Substitutions in a minibinder against a Chryseobacterium DUF4348 domain-containing protein

The target is a DUF4348 domain-containing protein from Chryseobacterium, with this sequence: MKKILCYLIISISLFISCGSQNISKSNINNNFTEQFFTNQNVYRILKKYVQDDKVNIIDPDHNITNEFLIFKNNDLTININTQRKSEYDFFIKKVIINKNLAFIVLWYKDTTTALCFYPIKSERTPNKWIIEEITTRSIK

The starting design is a 91-residue minibinder: HDEDLSPEEKAERHKEEMQLVMEVAQMAKEMAEEFYAKELDEEEMREEVLFVLEMFIKMFKPILKHVKDPEAKEAAKKMIKLLEGFYKALQ

Here is the predicted structure of the unmutated complex.
Amino acid sequence: MKKILCYLIISISLFISCGSQNISKSNINNNFTEQFFTNQNVYRILKKYVQDDKVNIIDPDHNITNEFLIFKNNDLTININTQRKSEYDFFIKKVIINKNLAFIVLWYKDTTTALCFYPIKSERTPNKWIIEEITTRSIK
Amino acid sequence: HDEDLSPEEKAERHKEEMQLVMEVAQMAKEMAEEFYAKELDEEEMREEVLFVLEMFIKMFKPILKHVKDPEAKEAAKKMIKLLEGFYKALQ
Repeated sequence: MKKILCYLIISISLFISCGSQNISKSNINNNFTEQFFTNQNVYRILKKYVQDDKVNIIDPDHNITNEFLIFKNNDLTININTQRKSEYDFFIKKVIINKNLAFIVLWYKDTTTALCFYPIKSERTPNKWIIEEITTRSIK
Repeated sequence: HDEDLSPEEKAERHKEEMQLVMEVAQMAKEMAEEFYAKELDEEEMREEVLFVLEMFIKMFKPILKHVKDPEAKEAAKKMIKLLEGFYKALQ
């Protein structure tokens, strides 16, 4: 198994070509972040995993914010904290935000369940993000 | 429309769209490296790797659909083919 994973890593490295590209974090985008956490499809998915009116999300690596944020989405209050905490509902694992596309991966509590969102910028409404494609997986 | 873009605008779009493809590929590499470092048994590792492969195949699908630059489209197709090959081998 580790041999196949090594081949995968090597193959992707060759695809990226030369490794001379600077590794860059996605820039923080407050407009995107507000739209994401107030989105109805995001609400519907997050609601499946929480039992009360609060969702505690941590972003200790500053993938989407440098400061504490609060969003209201229907009956949920979504807190995003940049401090590393042991108790939380979701961890922001990876974020890529481009002009027209974005990808957000949230881990539920630990690494066993991932929520993957694929936001796409609307062609009809300027500066509006549409989030319809969502992949969830539970790994034991 | 594409015909309304200047050569400079097309070059900037090419740069942005190729960078998007490479950022997603870099993220795929980083997640694979995290699993390589884990102490998982063979079946747990197989399940995690298959999930990562499926996730990134699904990330490259919107890229293929929405980018306009021909080289970025081809790069996304190549990555999908590569990831699907590993997925099939691990099933």

All structures and effects on binding described here are inferred by computation, not observed in experiments.

The first candidate, L20G in helix 1 of the binder, has lower predicted affinity than the starting design. Leu20 rests against target Asn98 and Leu101, whereas glycine only grazes Asn98. The loss of nonpolar packing is the likely cause, and glycine may also destabilize the helix. The starting design remains the incumbent, the design on which the next substitution is made.

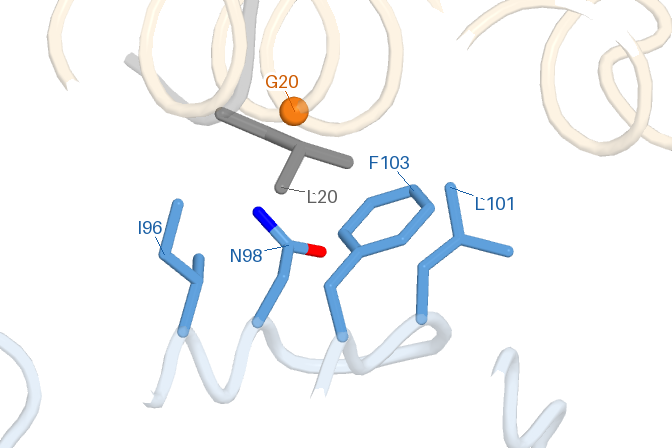
L20G with target Ile96, Asn98, Leu101 and Phe103; close-ups show the old side chain in gray, the new one in orange and target residues in blue. Throughout, dashed lines are the polar contacts of just the one model drawn; some don't hold up in repeat predictions, and the text doesn't count them.

I63F, in helix 2, is predicted to be harmful. Ile63 sits against target Phe103, but the phenylalanine meets target Leu101 instead. Binder Val24 also loses its contact with Phe103, and binder Lys38 its backbone hydrogen bond to target Lys2. The larger ring probably disturbs the fit around Phe103, and the substitution is dropped.

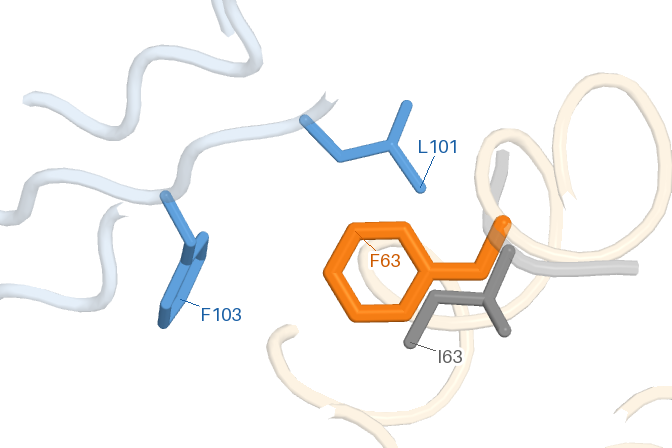
I63F beside target Leu101 and Phe103.

With L90A, near the end of helix 3, predicted affinity is higher. Leucine contacts target Met1 and Ile4, while alanine reaches only Met1. Reduced contact does not explain the gain, although a small, helix-favoring residue may be easier to accommodate at this edge. This candidate becomes the incumbent.

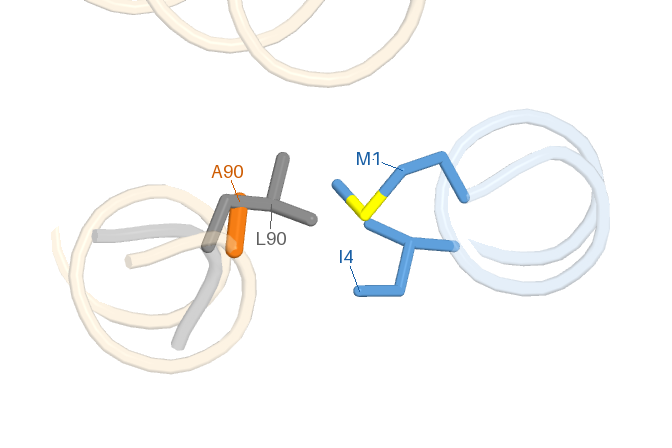
L90A with target Met1 and Ile4.

P62M, in helix 2, is predicted to be helpful. Proline scarcely reaches target Leu101 and Tyr118; methionine lies against both, as well as target Phe103 and Glu133. Binder Met55 gains contact with target Val105, while binder Met22 parts from target Ile16 and Gly19. A long, flexible side chain plausibly covers this largely hydrophobic patch better, and removing proline may also relieve strain in the helix. P62M is carried forward with L90A.

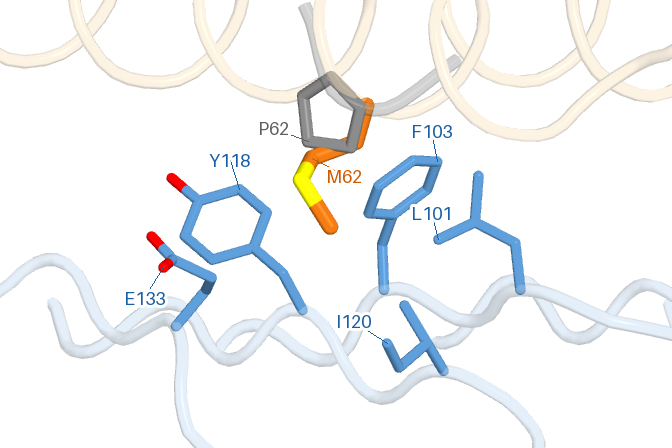
P62M among target Leu101, Phe103, Tyr118, Ile120 and Glu133.

E23Q, in helix 1, leaves predicted affinity about the same. Glu23 hydrogen-bonds to the side chain and backbone of target Ser26, whereas glutamine bonds to the backbone of Ser24 in the same loop. Both touch target Ile96, though binder Glu48 loses contact with target Thr112. The neutral amide seems to trade one polar attachment for another, and the incumbent keeps Glu23.

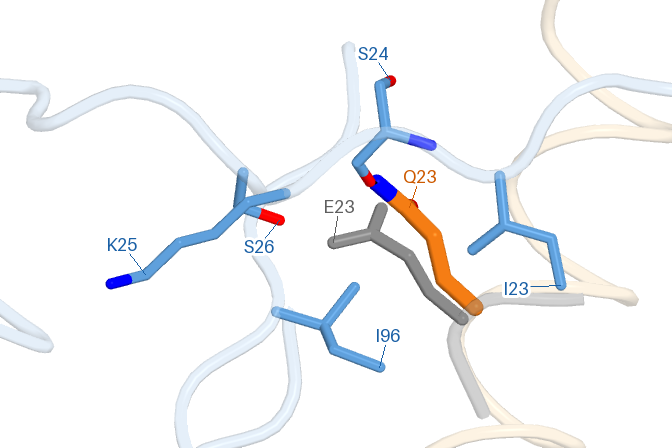
E23Q with target Ile23, Ser24, Lys25, Ser26 and Ile96.

The helix 3 substitution M79I is predicted to be harmless but brings no gain. Methionine and isoleucine both lean on target Phe15, and binder Met22 picks up a contact with target Gly19. The aromatic ring apparently accepts either a flexible or a branched hydrophobic partner. Met79 stays.

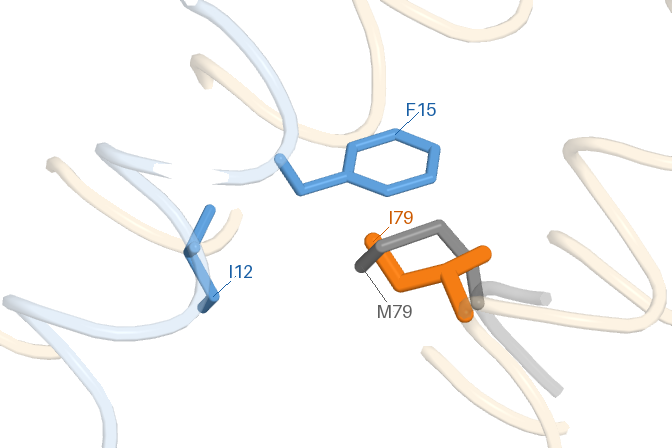
M79I near target Ile12 and Phe15.

M62K has about the same predicted affinity as the incumbent. Lysine retains methionine's packing against target Phe103 and Tyr118, gives up Leu101 and forms a salt bridge with Glu133. Binder Lys58 also gains a hydrogen bond to target Thr135. The hydrocarbon stem of lysine probably stands in for methionine, with the charge pair offsetting the lost packing. The incumbent retains Met62.

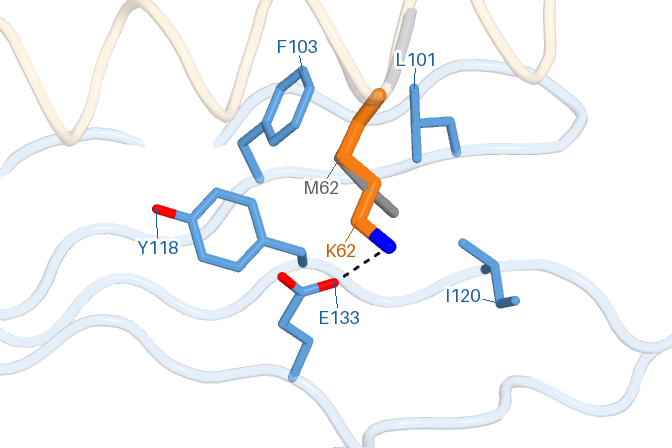
M62K with target Leu101, Phe103, Tyr118, Ile120 and Glu133.

Predicted affinity changes little with L53V, in helix 2. Leucine reaches target Leu8, but the shorter valine has no stable target contact. Elsewhere, binder Glu16, Met45 and Phe51 gain interactions with target Asn98, Lys2 and Ile139, respectively, while binder Met31, Glu48 and Val49 lose theirs with target Trp107, Thr112 and Met1. These shifts may cancel, or the Leu8 contact may matter little. The substitution is not kept.

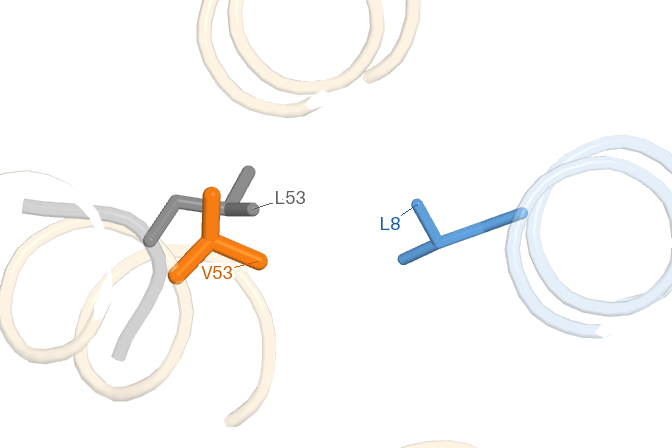
L53V and target Leu8.

K29H, in helix 1, is predicted to be neutral. Like lysine, histidine lies along target Ile9 and Ile12 and hydrogen-bonds to Ser13. It also packs against that serine, while binder Met27 loses contact with target Ile96. The ring appears to supply a similar mix of packing surface and polar nitrogen, and the incumbent stands.

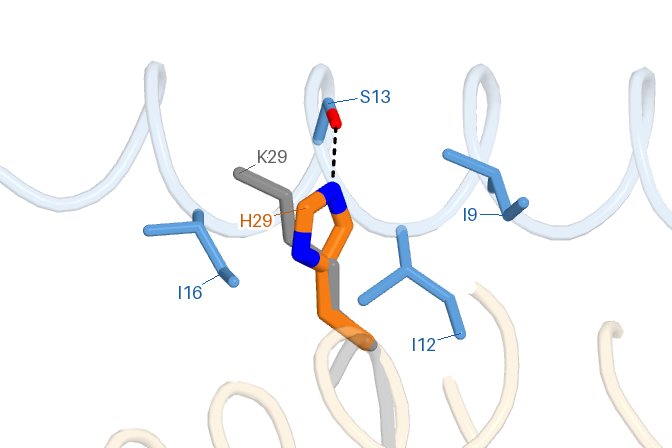
K29H alongside target Ile9, Ile12, Ser13 and Ile16.

The V24I candidate is level with the incumbent in predicted affinity. In helix 1, valine touches target Ile96 and Phe103, whereas isoleucine touches only Phe103. A salt bridge appears elsewhere, between binder Glu47 and target Arg137. The extra carbon seems to find no additional hydrophobic surface to cover, and Val24 is retained.

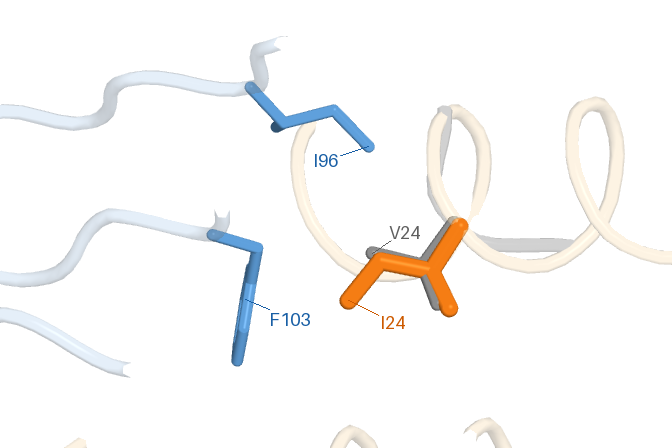
V24I with target Ile96 and Phe103.

Y36L, at the end of helix 1, is predicted to be harmless. Tyrosine contacts target Lys2, Leu5 and Ile9 and makes a backbone hydrogen bond to Lys2. Leucine still packs against Lys2 and Leu5 and exchanges Ile9 for Cys6, but the backbone bonds to Lys2 from binder positions 36 and 38 disappear. Nonpolar coverage of this target helix may count for more than those bonds. With no gain, Tyr36 stays.

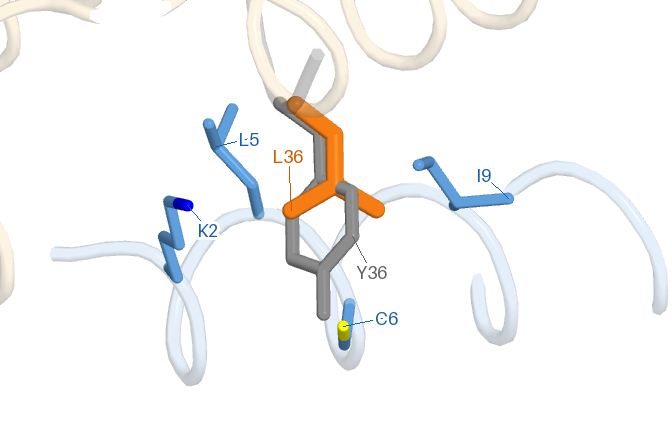
Y36L beside target Lys2, Leu5, Cys6 and Ile9.

Q19V makes no appreciable difference to predicted affinity. The helix 1 glutamine hydrogen-bonds to target Ser24, while valine, whose side chain cannot do so, only brushes target Gln21. The bond is probably worth little, as is common where water competes for the same polar groups. The incumbent is unchanged.

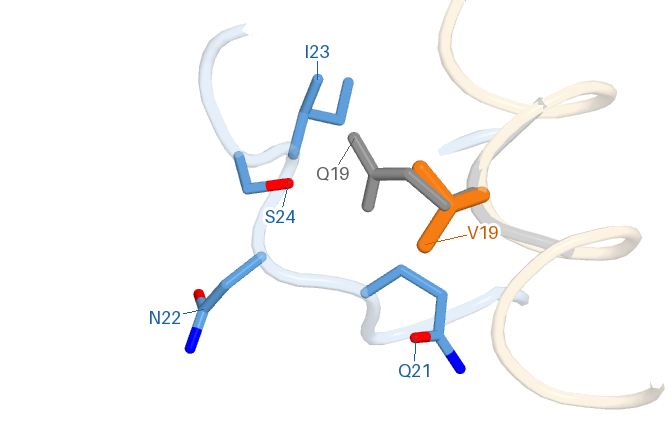
Q19V near target Gln21, Asn22, Ile23 and Ser24.

For F35L, in helix 1, predicted affinity is higher than the incumbent's. Both side chains rest on target Leu5, so the local partner does not account for the result. Elsewhere, binder Met22 gains contact with target Gly19, and binder Phe51 with target Ile139. The smaller aliphatic residue may let the helices settle more closely against the target. F35L joins L90A and P62M in the incumbent.

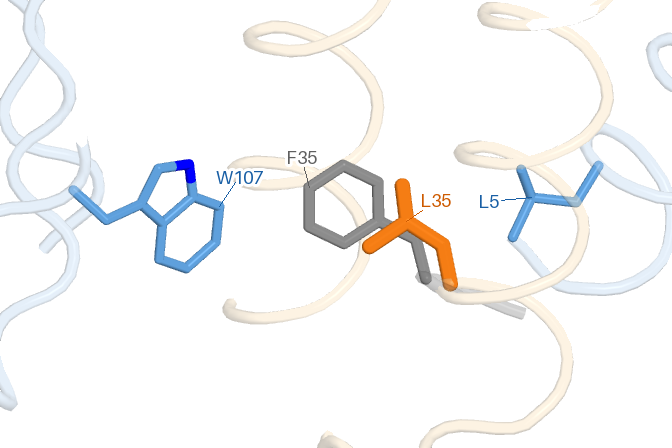
F35L with target Leu5 and Trp107.

E16D, in helix 1, is predicted to be neutral against this new incumbent. Glutamate has only glancing contact with target Asn98 and Lys99; aspartate lies against Lys99 without forming a salt bridge. Binder Tyr36 loses target Ile9, and binder His66 loses target Leu101. Either acid seems acceptable beside the lysine at this margin of the interface, and Glu16 remains.

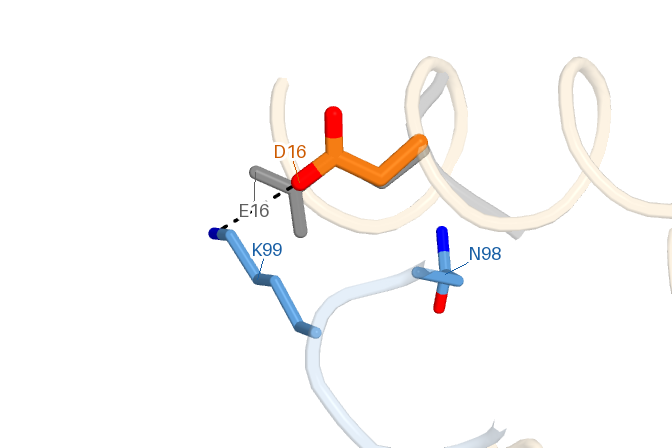
E16D next to target Asn98 and Lys99.

With E23D, predicted affinity is essentially unchanged. In the incumbent, Glu23 packs against target Ile23, Ser26 and Ile96 and hydrogen-bonds to the side chain and backbone of Ser26. The shorter aspartate gives these up for a hydrogen bond to target Ser24. Binder Gln19 now touches Ser24 without bonding to it, and binder Met22 loses target Ile23. The loop appears to offer alternative polar partners. The substitution is not adopted.

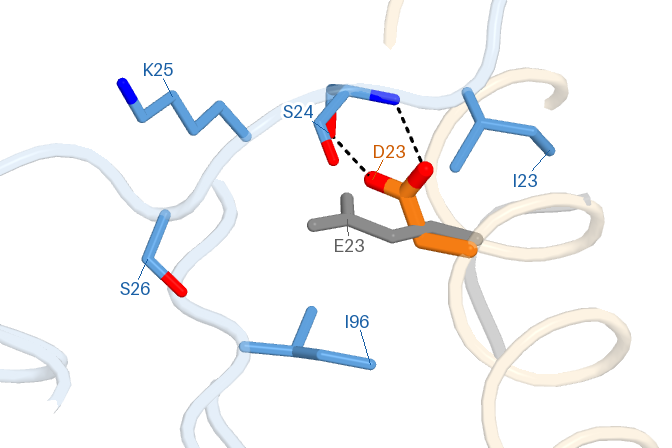
E23D with target Ile23, Ser24, Lys25, Ser26 and Ile96.

The charge reversal E23R is predicted to be harmless. Arginine keeps the contact with target Ile96 and replaces the Ser26 bonds with bonds to target Ser24 and the backbones of Ser24 and Lys25. Binder Glu16 and Gln19 gain hydrogen bonds to target Asn98 and Asn22, respectively, while binder Met22 loses target Gly19. The sign of the charge therefore seems unimportant here, and Glu23 is kept.

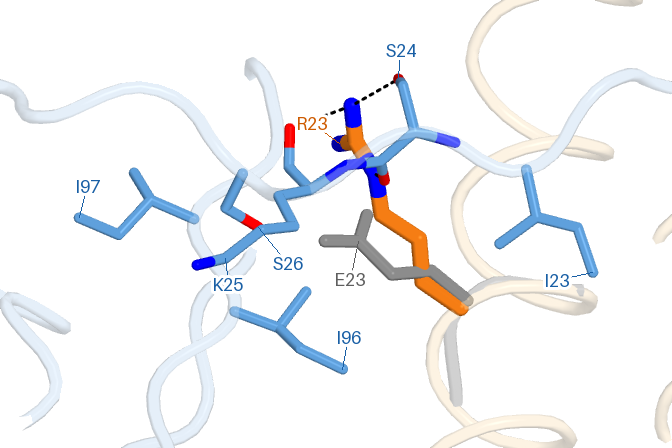
E23R among target Ile23, Ser24, Lys25, Ser26, Ile96 and Ile97.

E23Q, now made in the presence of F35L, again leaves predicted affinity about the same. Glutamine keeps target Ile96 and bonds to the backbone of target Ser24, in place of glutamate's contacts with Ile23 and Ser26. Binder Met22 loses contact with target Gly19. The repeated result suggests that this loop adapts to varied polar side chains, and the incumbent stands.

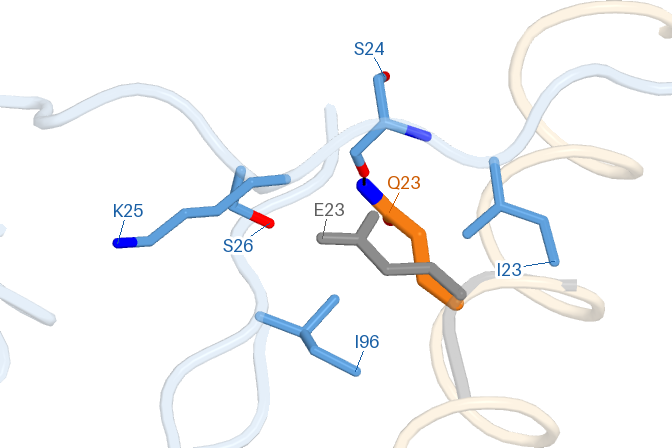
E23Q beside target Ile23, Ser24, Lys25, Ser26 and Ile96.

The best design overall is F35L/P62M/L90A, which has a confidently modelled interface and far higher predicted affinity than the start. Its sequence is: HDEDLSPEEKAERHKEEMQLVMEVAQMAKEMAEELYAKELDEEEMREEVLFVLEMFIKMFKMILKHVKDPEAKEAAKKMIKLLEGFYKAAQ

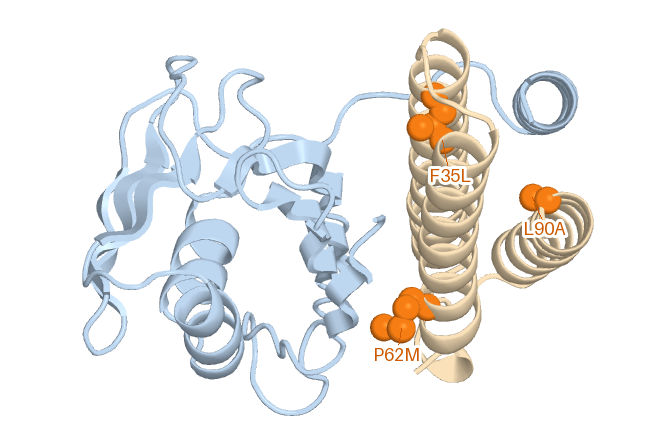
The whole final complex, with the target in pale blue, the binder in pale orange and the side chains of F35L/P62M/L90A as orange spheres.

The predictions favor a binder that covers two largely hydrophobic surfaces of this target. The first is the target's N-terminal helical segment, where binder Leu35, Tyr36, Met45 and Val49 meet Leu5, binder Phe86 meets Tyr7, Leu8 and Ser11, and binder Val21, Met22, Ala25, Ala75 and Met79 surround Phe15. More bulk is not necessarily better here: leucine is preferred to phenylalanine at binder position 35, and alanine to leucine at 90. Positions 36, 53 and 79 tolerate the aliphatic replacements tried.

The second surface centers on the target's strands, where binder Val24, Met59, Met62 and Ile63 gather around Phe103, with binder Leu20 nearby. The models favor leucine over glycine at position 20, a branched aliphatic residue at 24 and 63, and a long side chain, methionine or lysine, at 62. Salt bridges from binder Glu30, Glu34, Glu54 and Lys58 to target Lys94, Lys93, Arg137 and Glu133 border this patch, although no candidate tests them directly.

Binder positions 16, 19, 23 and 29 appear permissive, with 23 accepting acidic, neutral and basic polar residues alike. The choices the predictions disfavor are glycine at 20, proline at 62, phenylalanine at 35 or 63, and leucine at 90.